A tryptophan lies in a strand near the N-terminus of the target, a C-type lectin domain-containing protein from Percomorphaceae. Its large aromatic ring shares that region with aliphatic side chains and several acidic residues. The binder was a nanobody, numbered here sequentially along its chain rather than by an antibody scheme. All structures and effects on binding were computational predictions, not measurements.

Target sequence: MDVVRWRAGDQVFLGIRAIVVGEEKTWEEALEYCREHHDDLASVVSETEMMLIQRELRKHNTTEHVWIGLRFLSQDWLWVDGQEMDYEAWGEGGKPLCPHPKMKCGALQVTGGSLSVWEAHDCEERRNFICY

Starting nanobody: QVQLQESGGGLVQPGGSLRLSCIASGRGSSRLALGWFRQVPGKERTFVSGISWSGREAYYVNSVKGRFTISRDRAKNTVYLQMNSLKPEDTAVYYCAAKDRSTNQQYWGQGTQVTVSS

Predicted structure:
Amino acid sequence: MDVVRWRAGDQVFLGIRAIVVGEEKTWEEALEYCREHHDDLASVVSETEMMLIQRELRKHNTTEHVWIGLRFLSQDWLWVDGQEMDYEAWGEGGKPLCPHPKMKCGALQVTGGSLSVWEAHDCEERRNFICY
Amino acid sequence: QVQLQESGGGLVQPGGSLRLSCIASGRGSSRLALGWFRQVPGKERTFVSGISWSGREAYYVNSVKGRFTISRDRAKNTVYLQMNSLKPEDTAVYYCAAKDRSTNQQYWGQGTQVTVSS
């Protein structure tokens, strides 16, 4: 399913596809997989993208949280694909400013269609994930 | 406010080559999805080619596959369209297009004329 669309007159240009990967991997393994086989571990940059991604997740049996390209590096959270973090959807407790050393990777809560949140999780946990 | 500046259009004989460039500038321009459209007078703009944020995936309309190559230089915030084996039917105004994923805002360049004729 395409998460980015644009128009020229009445035409719709299909952009980036969100791909749910059914294999469970650590965050680093998921990143490597996406960069080898697709584009990158997915970023979520708007509520519209969140909703489209959750609708795609509904079609799959996944872990309760899936890896996304959210990583704590250089004293802040960033998208590994280089997208700016204007949209934020942190869970209750907010953005972790000093996350535990093992909790430096971001995962998206799977809801199957509702707006959702992301949370810091242990990078070594094995989870399904989303590539773009 | 993103601004797109195109260059590289011109007149060329059939079988010739041109390289189009589009420089994106302004706040948030480094995160844009970029592509090329073209328009023949009296018709709607049609998709030609697009490129993913990372530059790893390129998309083409069937009529240009194997002849056109899109590429991206993220450091220069520039997308290129290398057009080889040009045909008269490639004659059009070519537009650089950008989409901001976070706002869904669409941006267009001013267009550059490509004319392929003997």
């Amino acid at each position: 399913m395409d998460v980015v669309r644009w128009r020229a007159g009445d035409q719709v240009f299909l952009g980036i596809r969100a791909i749910v990967v059914g294999e469970e991997k650590t965050w680093e393994e998921a990143l490597e997989y996406c960069r080898e086989h697709h584009d990158d571990l997915a970023s979520v940059v708007s509520e519209t993208e969140m909703m489209l991604i959750q609708r795609e997740l509904r079609k799959h049996n996944t872990t309760e949280h899936v890896w996304i390209g959210l990583r704590f590096l250089s004293q802040d959270w960033l998208w590994v694909d280089g997208q700016e973090m204007d949209y934020e959807a942190w869970g209750e407790g907010g953005k972790p400013l000093c996350p535990h050393p093992k909790m430096k990777c971001g995962a998206l809560q799977v809801t199957g269609g509702s707006l959702s949140v992301w949370e810091a999780h242990d990078c070594e946990e094995r989870r399904n994930f989303i590539c773009y | 406010q993103v601004q797109l500046q195109e260059s590289g259009g011109g007149l060329v004989q059939p079988g010739g080559s041109l390289r189009l460039s589009c420089i994106a500038s302004g706040r948030g321009s480094s995160r844009l999805a970029l592509g090329w459209f073209r328009q023949v007078p009296g018709k709607e703009r049609t998709f030609v080619s697009g490129i993913s944020w990372s530059g790893r995936e390129a998309y083409y309309v069937n009529s240009v596959k194997g002849r056109f190559t899109i590429s991206r230089d993220r450091a220069k915030n520039t997308v290129y369209l290398q057009m080889n084996s040009l045909k008269p039917e490639d004659t059009a105004v070519y537009y650089c297009a950008a989409k901001d994923r976070s706002t869904n805002q669409q941006y267009w360049g001013q267009g550059t004329q490509v004319t392929v004729s003997s």

The starting nanobody had no reliably modelled position on the target. It served as the first working design, and each variant was built from and compared with the working design of the moment. All mutations were in the binder.

With Q106->I in CDR3, predicted binding was essentially unchanged. Neither the polar glutamine nor the hydrophobic isoleucine gave a settled complex, so there were no contacts to compare, and the mutation was not kept.

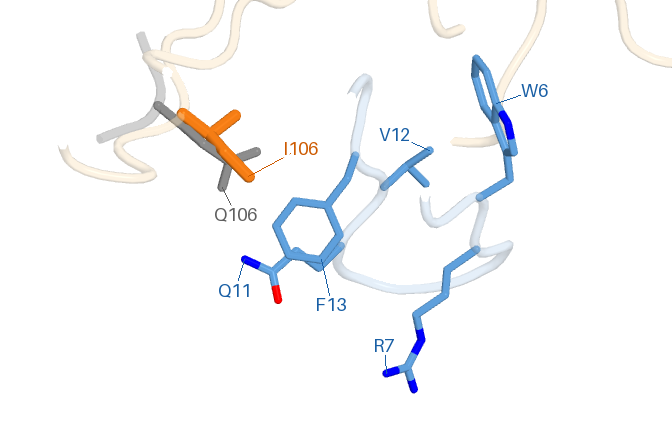
Q106->I near target W6, R7 and F13, with the old side chain in gray, the new one in orange and target residues in blue. The close-ups each come from a single predicted structure, whose polar contacts are dashed; the description keeps to bonds found in a majority of the models.

The variant R31->H/Y59->F/S102->G/N104->S ranked worse and was dropped. It removed a positive charge from CDR1 and a hydroxyl from CDR2, and shortened two polar side chains in CDR3. The binder's placement remained uncertain, leaving no contacts to explain the decline.

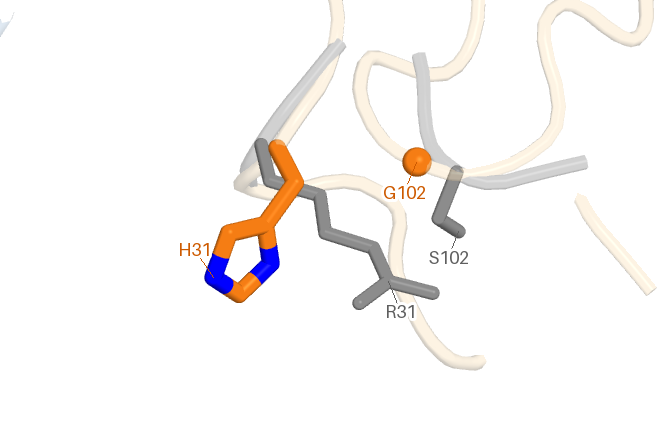
R31->H and S102->G, with the old binder laid onto the new pose and no target residue near enough to draw.

E57->S/K99->L/Q106->V was computed to be favorable and became the working design. A defined complex now appeared, with binder S57 of CDR2 against target D39, and binder L99 and V106 of CDR3 against target W6. Removing the glutamate may have relieved repulsion from the aspartate, while the aliphatic side chains suited the tryptophan ring. The three contributions could not be separated here.

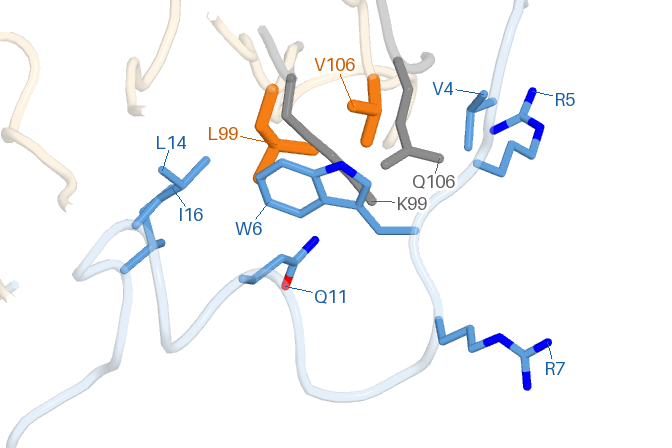
K99->L and Q106->V near target V4, W6 and R7.

Predicted binding was greatly reduced by S54->T/S57->P/R101->Y/T103->I, and the complex lost its definition. Binder S54 had hydrogen-bonded to target D39, which S57 also touched, whereas T103 had no consistent partner. Binder R101 had formed salt bridges with target E49 and D81, hydrogen-bonded to S43 and Y132, and rested against I16 and V45. Tyrosine could not supply those salt bridges, making it a likely, though not isolated, cause. The variant was discarded.

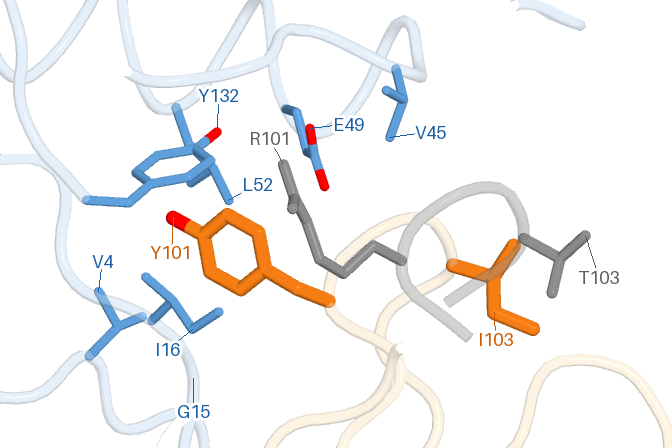
R101->Y and T103->I near target I16, V45, E49 and Y132.

R101->N/V106->Y also ranked far worse, with no dependable placement, and was set aside. Asparagine can form hydrogen bonds but lacks the reach and charge that binder R101 had offered target E49 and D81. The bulky tyrosine may also have fitted poorly where binder V106 had met target W6.

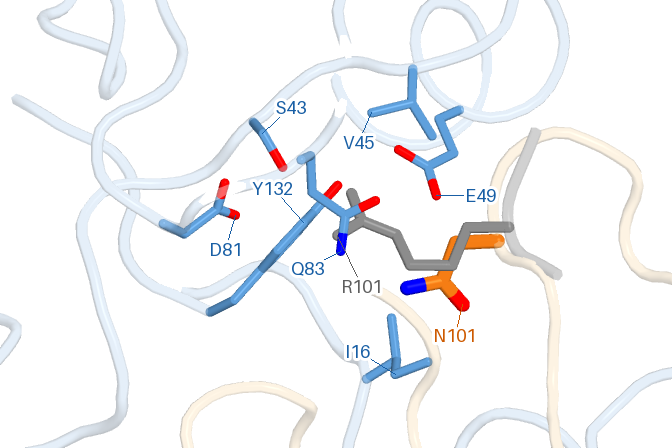
R101->N, laid onto the earlier design's pose, among target S43, E49, D81 and Y132.

L34->A in CDR1 left predicted binding about the same. The leucine had made no lasting target contact, and in a shifted pose the alanine only grazed target L14. This position seemed to offer little direct interaction, and the leucine stayed.

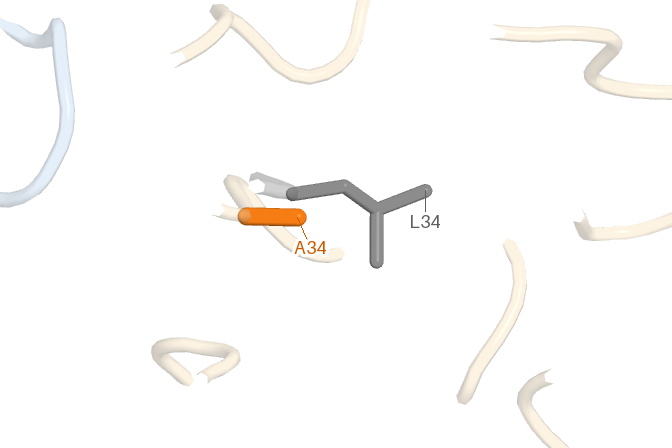
L34->A, with no target residue near enough to draw.

The pair L34->Y/R56->T was predicted to bind more weakly and was rejected. Although close to the like-charged target R35, binder R56 in CDR2 had formed a salt bridge with target D40 and a hydrogen bond to the backbone of D39. The variant could not be placed reliably, perhaps because threonine was too short and uncharged for that role, or because tyrosine disturbed the binder around position 34.

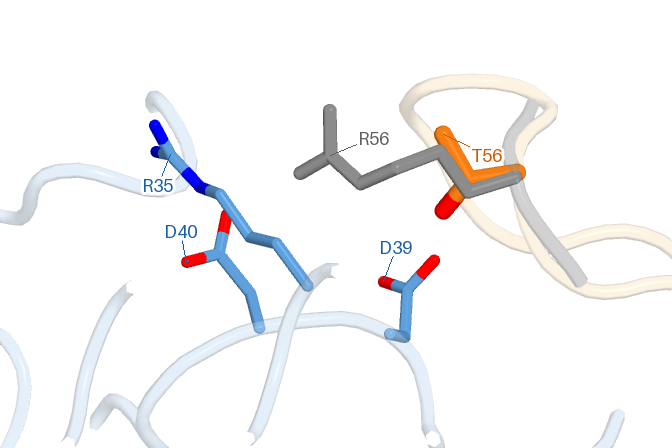
R56->T, laid onto the earlier design's pose, beside target R35, D39 and D40.

V106->Q, which restored the original residue, improved predicted binding and was carried forward. Valine had simply leaned on target W6. Glutamine kept that contact, reached target R7 and hydrogen-bonded to its backbone, something a valine side chain cannot do. The pose also shifted, bringing binder R31, A33 and W53 against target Q83, W6 and I16, respectively. The earlier gain thus appeared to have come from E57->S, K99->L or both.

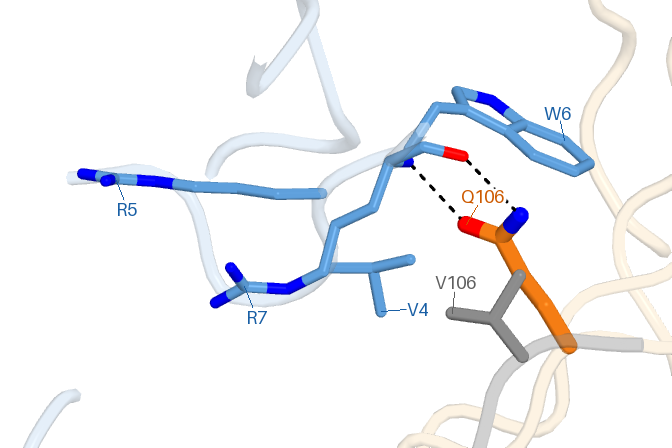
V106->Q alongside target V4, R5, W6 and R7.

A33->E/W53->S/S57->Y/S102->R ranked better and became the new working design. Binder S102 had only touched target V45, whereas R102 added salt bridges to target E84 and D86, a good match of charges. Binder E33 extended the alanine's contact with target W6 to I16, and binder Y59 gained a hydrogen bond to W6.

There were losses too. Binder W53 had lain against target I16, D81 and Y132 and hydrogen-bonded to D81, while S53 merely brushed Q83. Binder Y57 touched target D39 without the serine's hydrogen bond, and binder R101 lost its hydrogen bond to target Y132. The new salt bridges plausibly helped offset these losses, but no mutation was isolated.

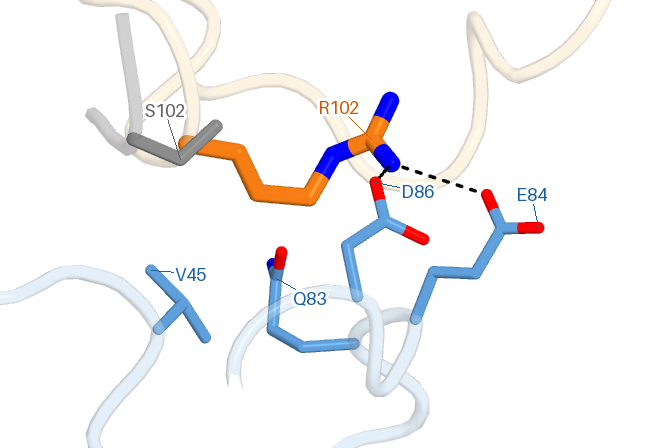
S102->R near target V45, Q83, E84 and D86.

L34->F/A97->G/L99->I/R101->L was computed to be strongly unfavorable and was not retained. No clear complex remained. Binder A97 and L99 had rested on target W6, with L99 also reaching V4 and L34 at the ring's margin, so the mutations may have disrupted this hydrophobic fit. Leucine at binder position 101 also could not reproduce the arginine's bonds to target S43, E49 and D81.

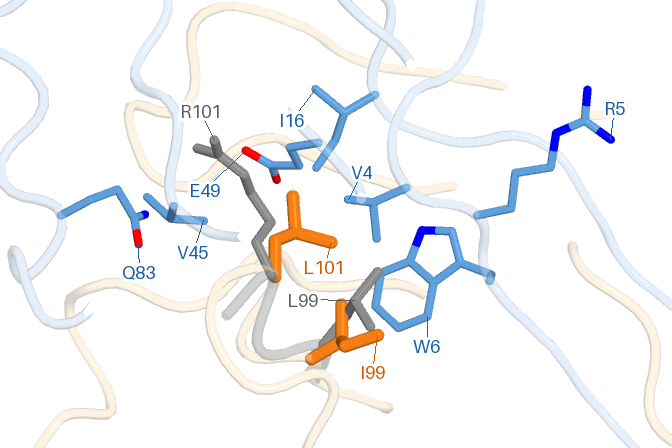
R101->L and L99->I, laid onto the earlier design's pose, near target V4, W6, V45 and E49.

S54->P/N104->I was predicted to bind more tightly, and both mutations were adopted. Binder P54 traded the serine's hydrogen bond to target D39 for a close nonbonded contact, and the backbone of binder R56 gained a hydrogen bond to D39. Proline may have held CDR2 in a suitable shape. Binder I104, like the asparagine, only skimmed target V4, and binder R31 lost a hydrogen bond to the backbone of target G82, so the contacts explained the gain only in part.

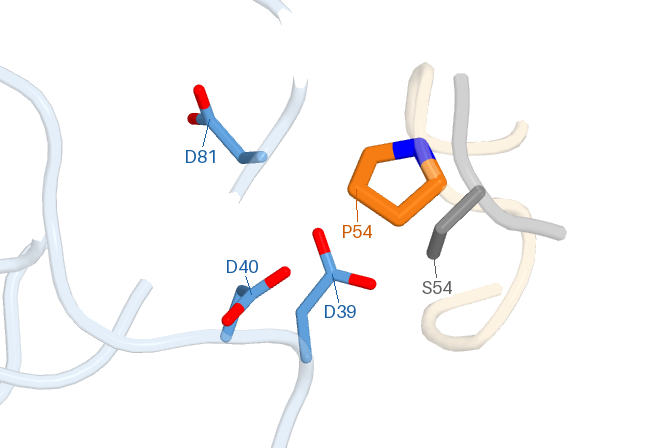
S54->P beside target D39, D40 and D81.

With L34->I/S52->M/G55->H/Y57->G, predicted binding fell sharply, and the working design stood. Binder S52 had hydrogen-bonded to target D39, with Y57 against the same aspartate and G55 just within reach. Methionine removed the hydroxyl, histidine added bulk to the turn, and glycine removed the aromatic ring. Together these may have dismantled the CDR2 contact, since the variant had no settled position.

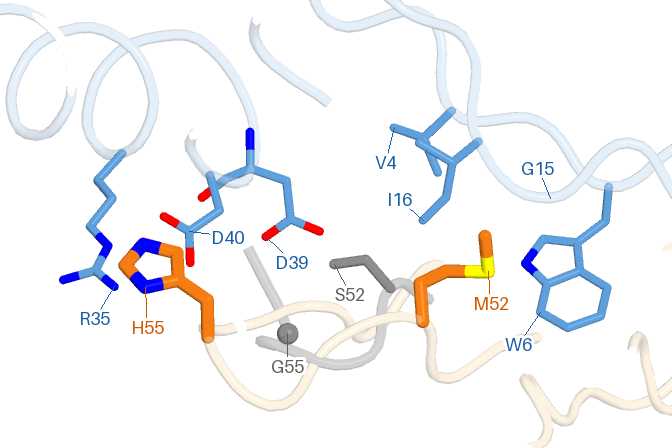
S52->M and G55->H near target R35, D39 and D40.

L34->I/S52->A/Y57->K ranked far worse and was discarded, although it kept a defined pose. Binder I34 grazed target W6 as leucine had. Binder A52 could not hydrogen-bond to target D39, and K57, despite its complementary charge, only brushed H38 and D39. Binder P54 gained contact with target D81, but binder R31 lost its contacts with target G82 and Q83. The result suggested that a precise fit around D39 mattered more than added positive charge.

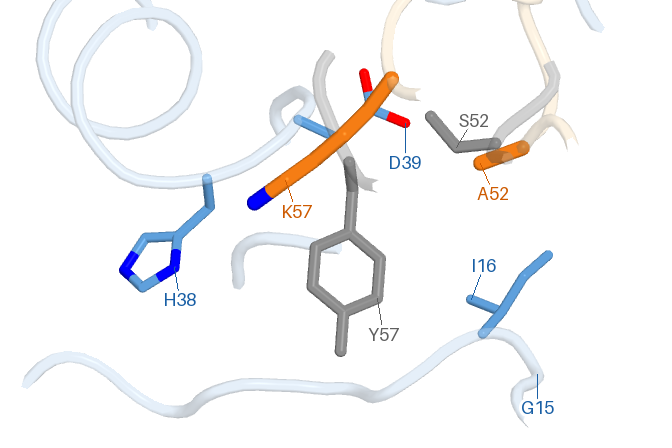
Y57->K and S52->A near target H38 and D39.

The double reversion P54->S/R102->S reduced predicted binding and was not kept. Binder S54 recovered its hydrogen bond to target D39, but the backbone of binder R56 lost its own. Binder S102 still touched target V45 but lacked the salt bridges to E84 and D86. Elsewhere, binder E33 gained contact with target W6 and Y59 lost contact with I16. This supported the proline and arginine as a pair, without dividing the credit.

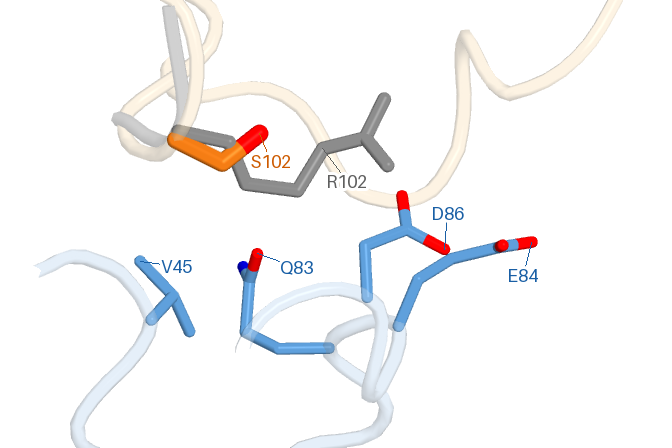
R102->S near target V45, Q83, E84 and D86.

The single mutation E33->A was computed to be strongly unfavorable, so the glutamate remained. Its only steady contact had been with target I16, too little to explain why the complex became uncertain. Alanine had been tolerated here before A33->E/W53->S/S57->Y/S102->R, so the need for glutamate probably depended on the other changes made since then.

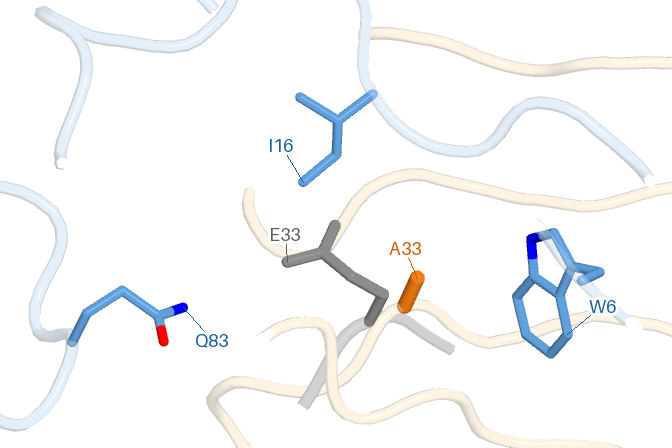
E33->A near target W6, I16 and Q83.

The best design overall was the one produced by S54->P/N104->I. It ranked far better than the start and had a confidently predicted interface. Its net mutations were A33->E/W53->S/S54->P/E57->Y/K99->L/S102->R/N104->I.

Final nanobody: QVQLQESGGGLVQPGGSLRLSCIASGRGSSRLELGWFRQVPGKERTFVSGISSPGRYAYYVNSVKGRFTISRDRAKNTVYLQMNSLKPEDTAVYYCAALDRRTIQQYWGQGTQVTVSS

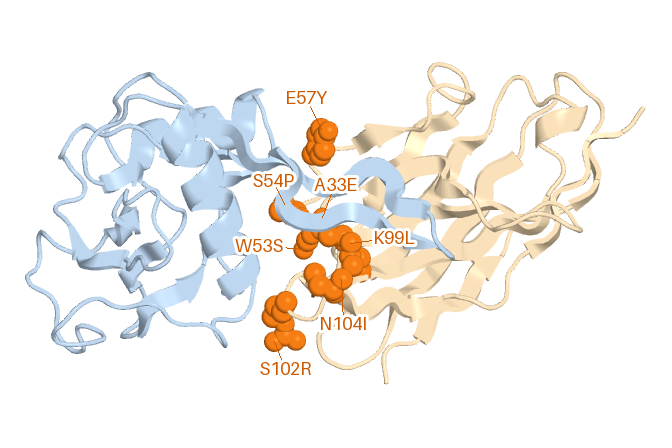
The whole final complex, with the target in pale blue, the binder in pale orange and side chains that differ from the start as orange spheres.

The predictions favored hydrophobic cover for target W6 and its neighbors, supplied by binder A97 and L99, framework F37 and F47, and Y59, which also hydrogen-bonded to W6. Beside this patch, glutamine at binder position 106 was preferred to valine and bonded to the backbone of target R7. The target's acidic residues were matched by arginines: binder R101 with E49 and D81, R102 with E84 and D86, R56 with D39 and D40, and R31 with E84. Around target D39, the favored arrangement was a small hydrogen-bond donor at binder position 52, proline at 54 and tyrosine at 57. Binder E33 was needed in this final setting.

The predictions argued against replacing binder R101 with a neutral side chain, removing the S52 hydroxyl, or crowding the CDR2 turn, although each was tested only alongside other mutations. Overall, they favored a nonpolar surface over the target's tryptophan, with long, positively charged side chains placed to reach its carboxylates.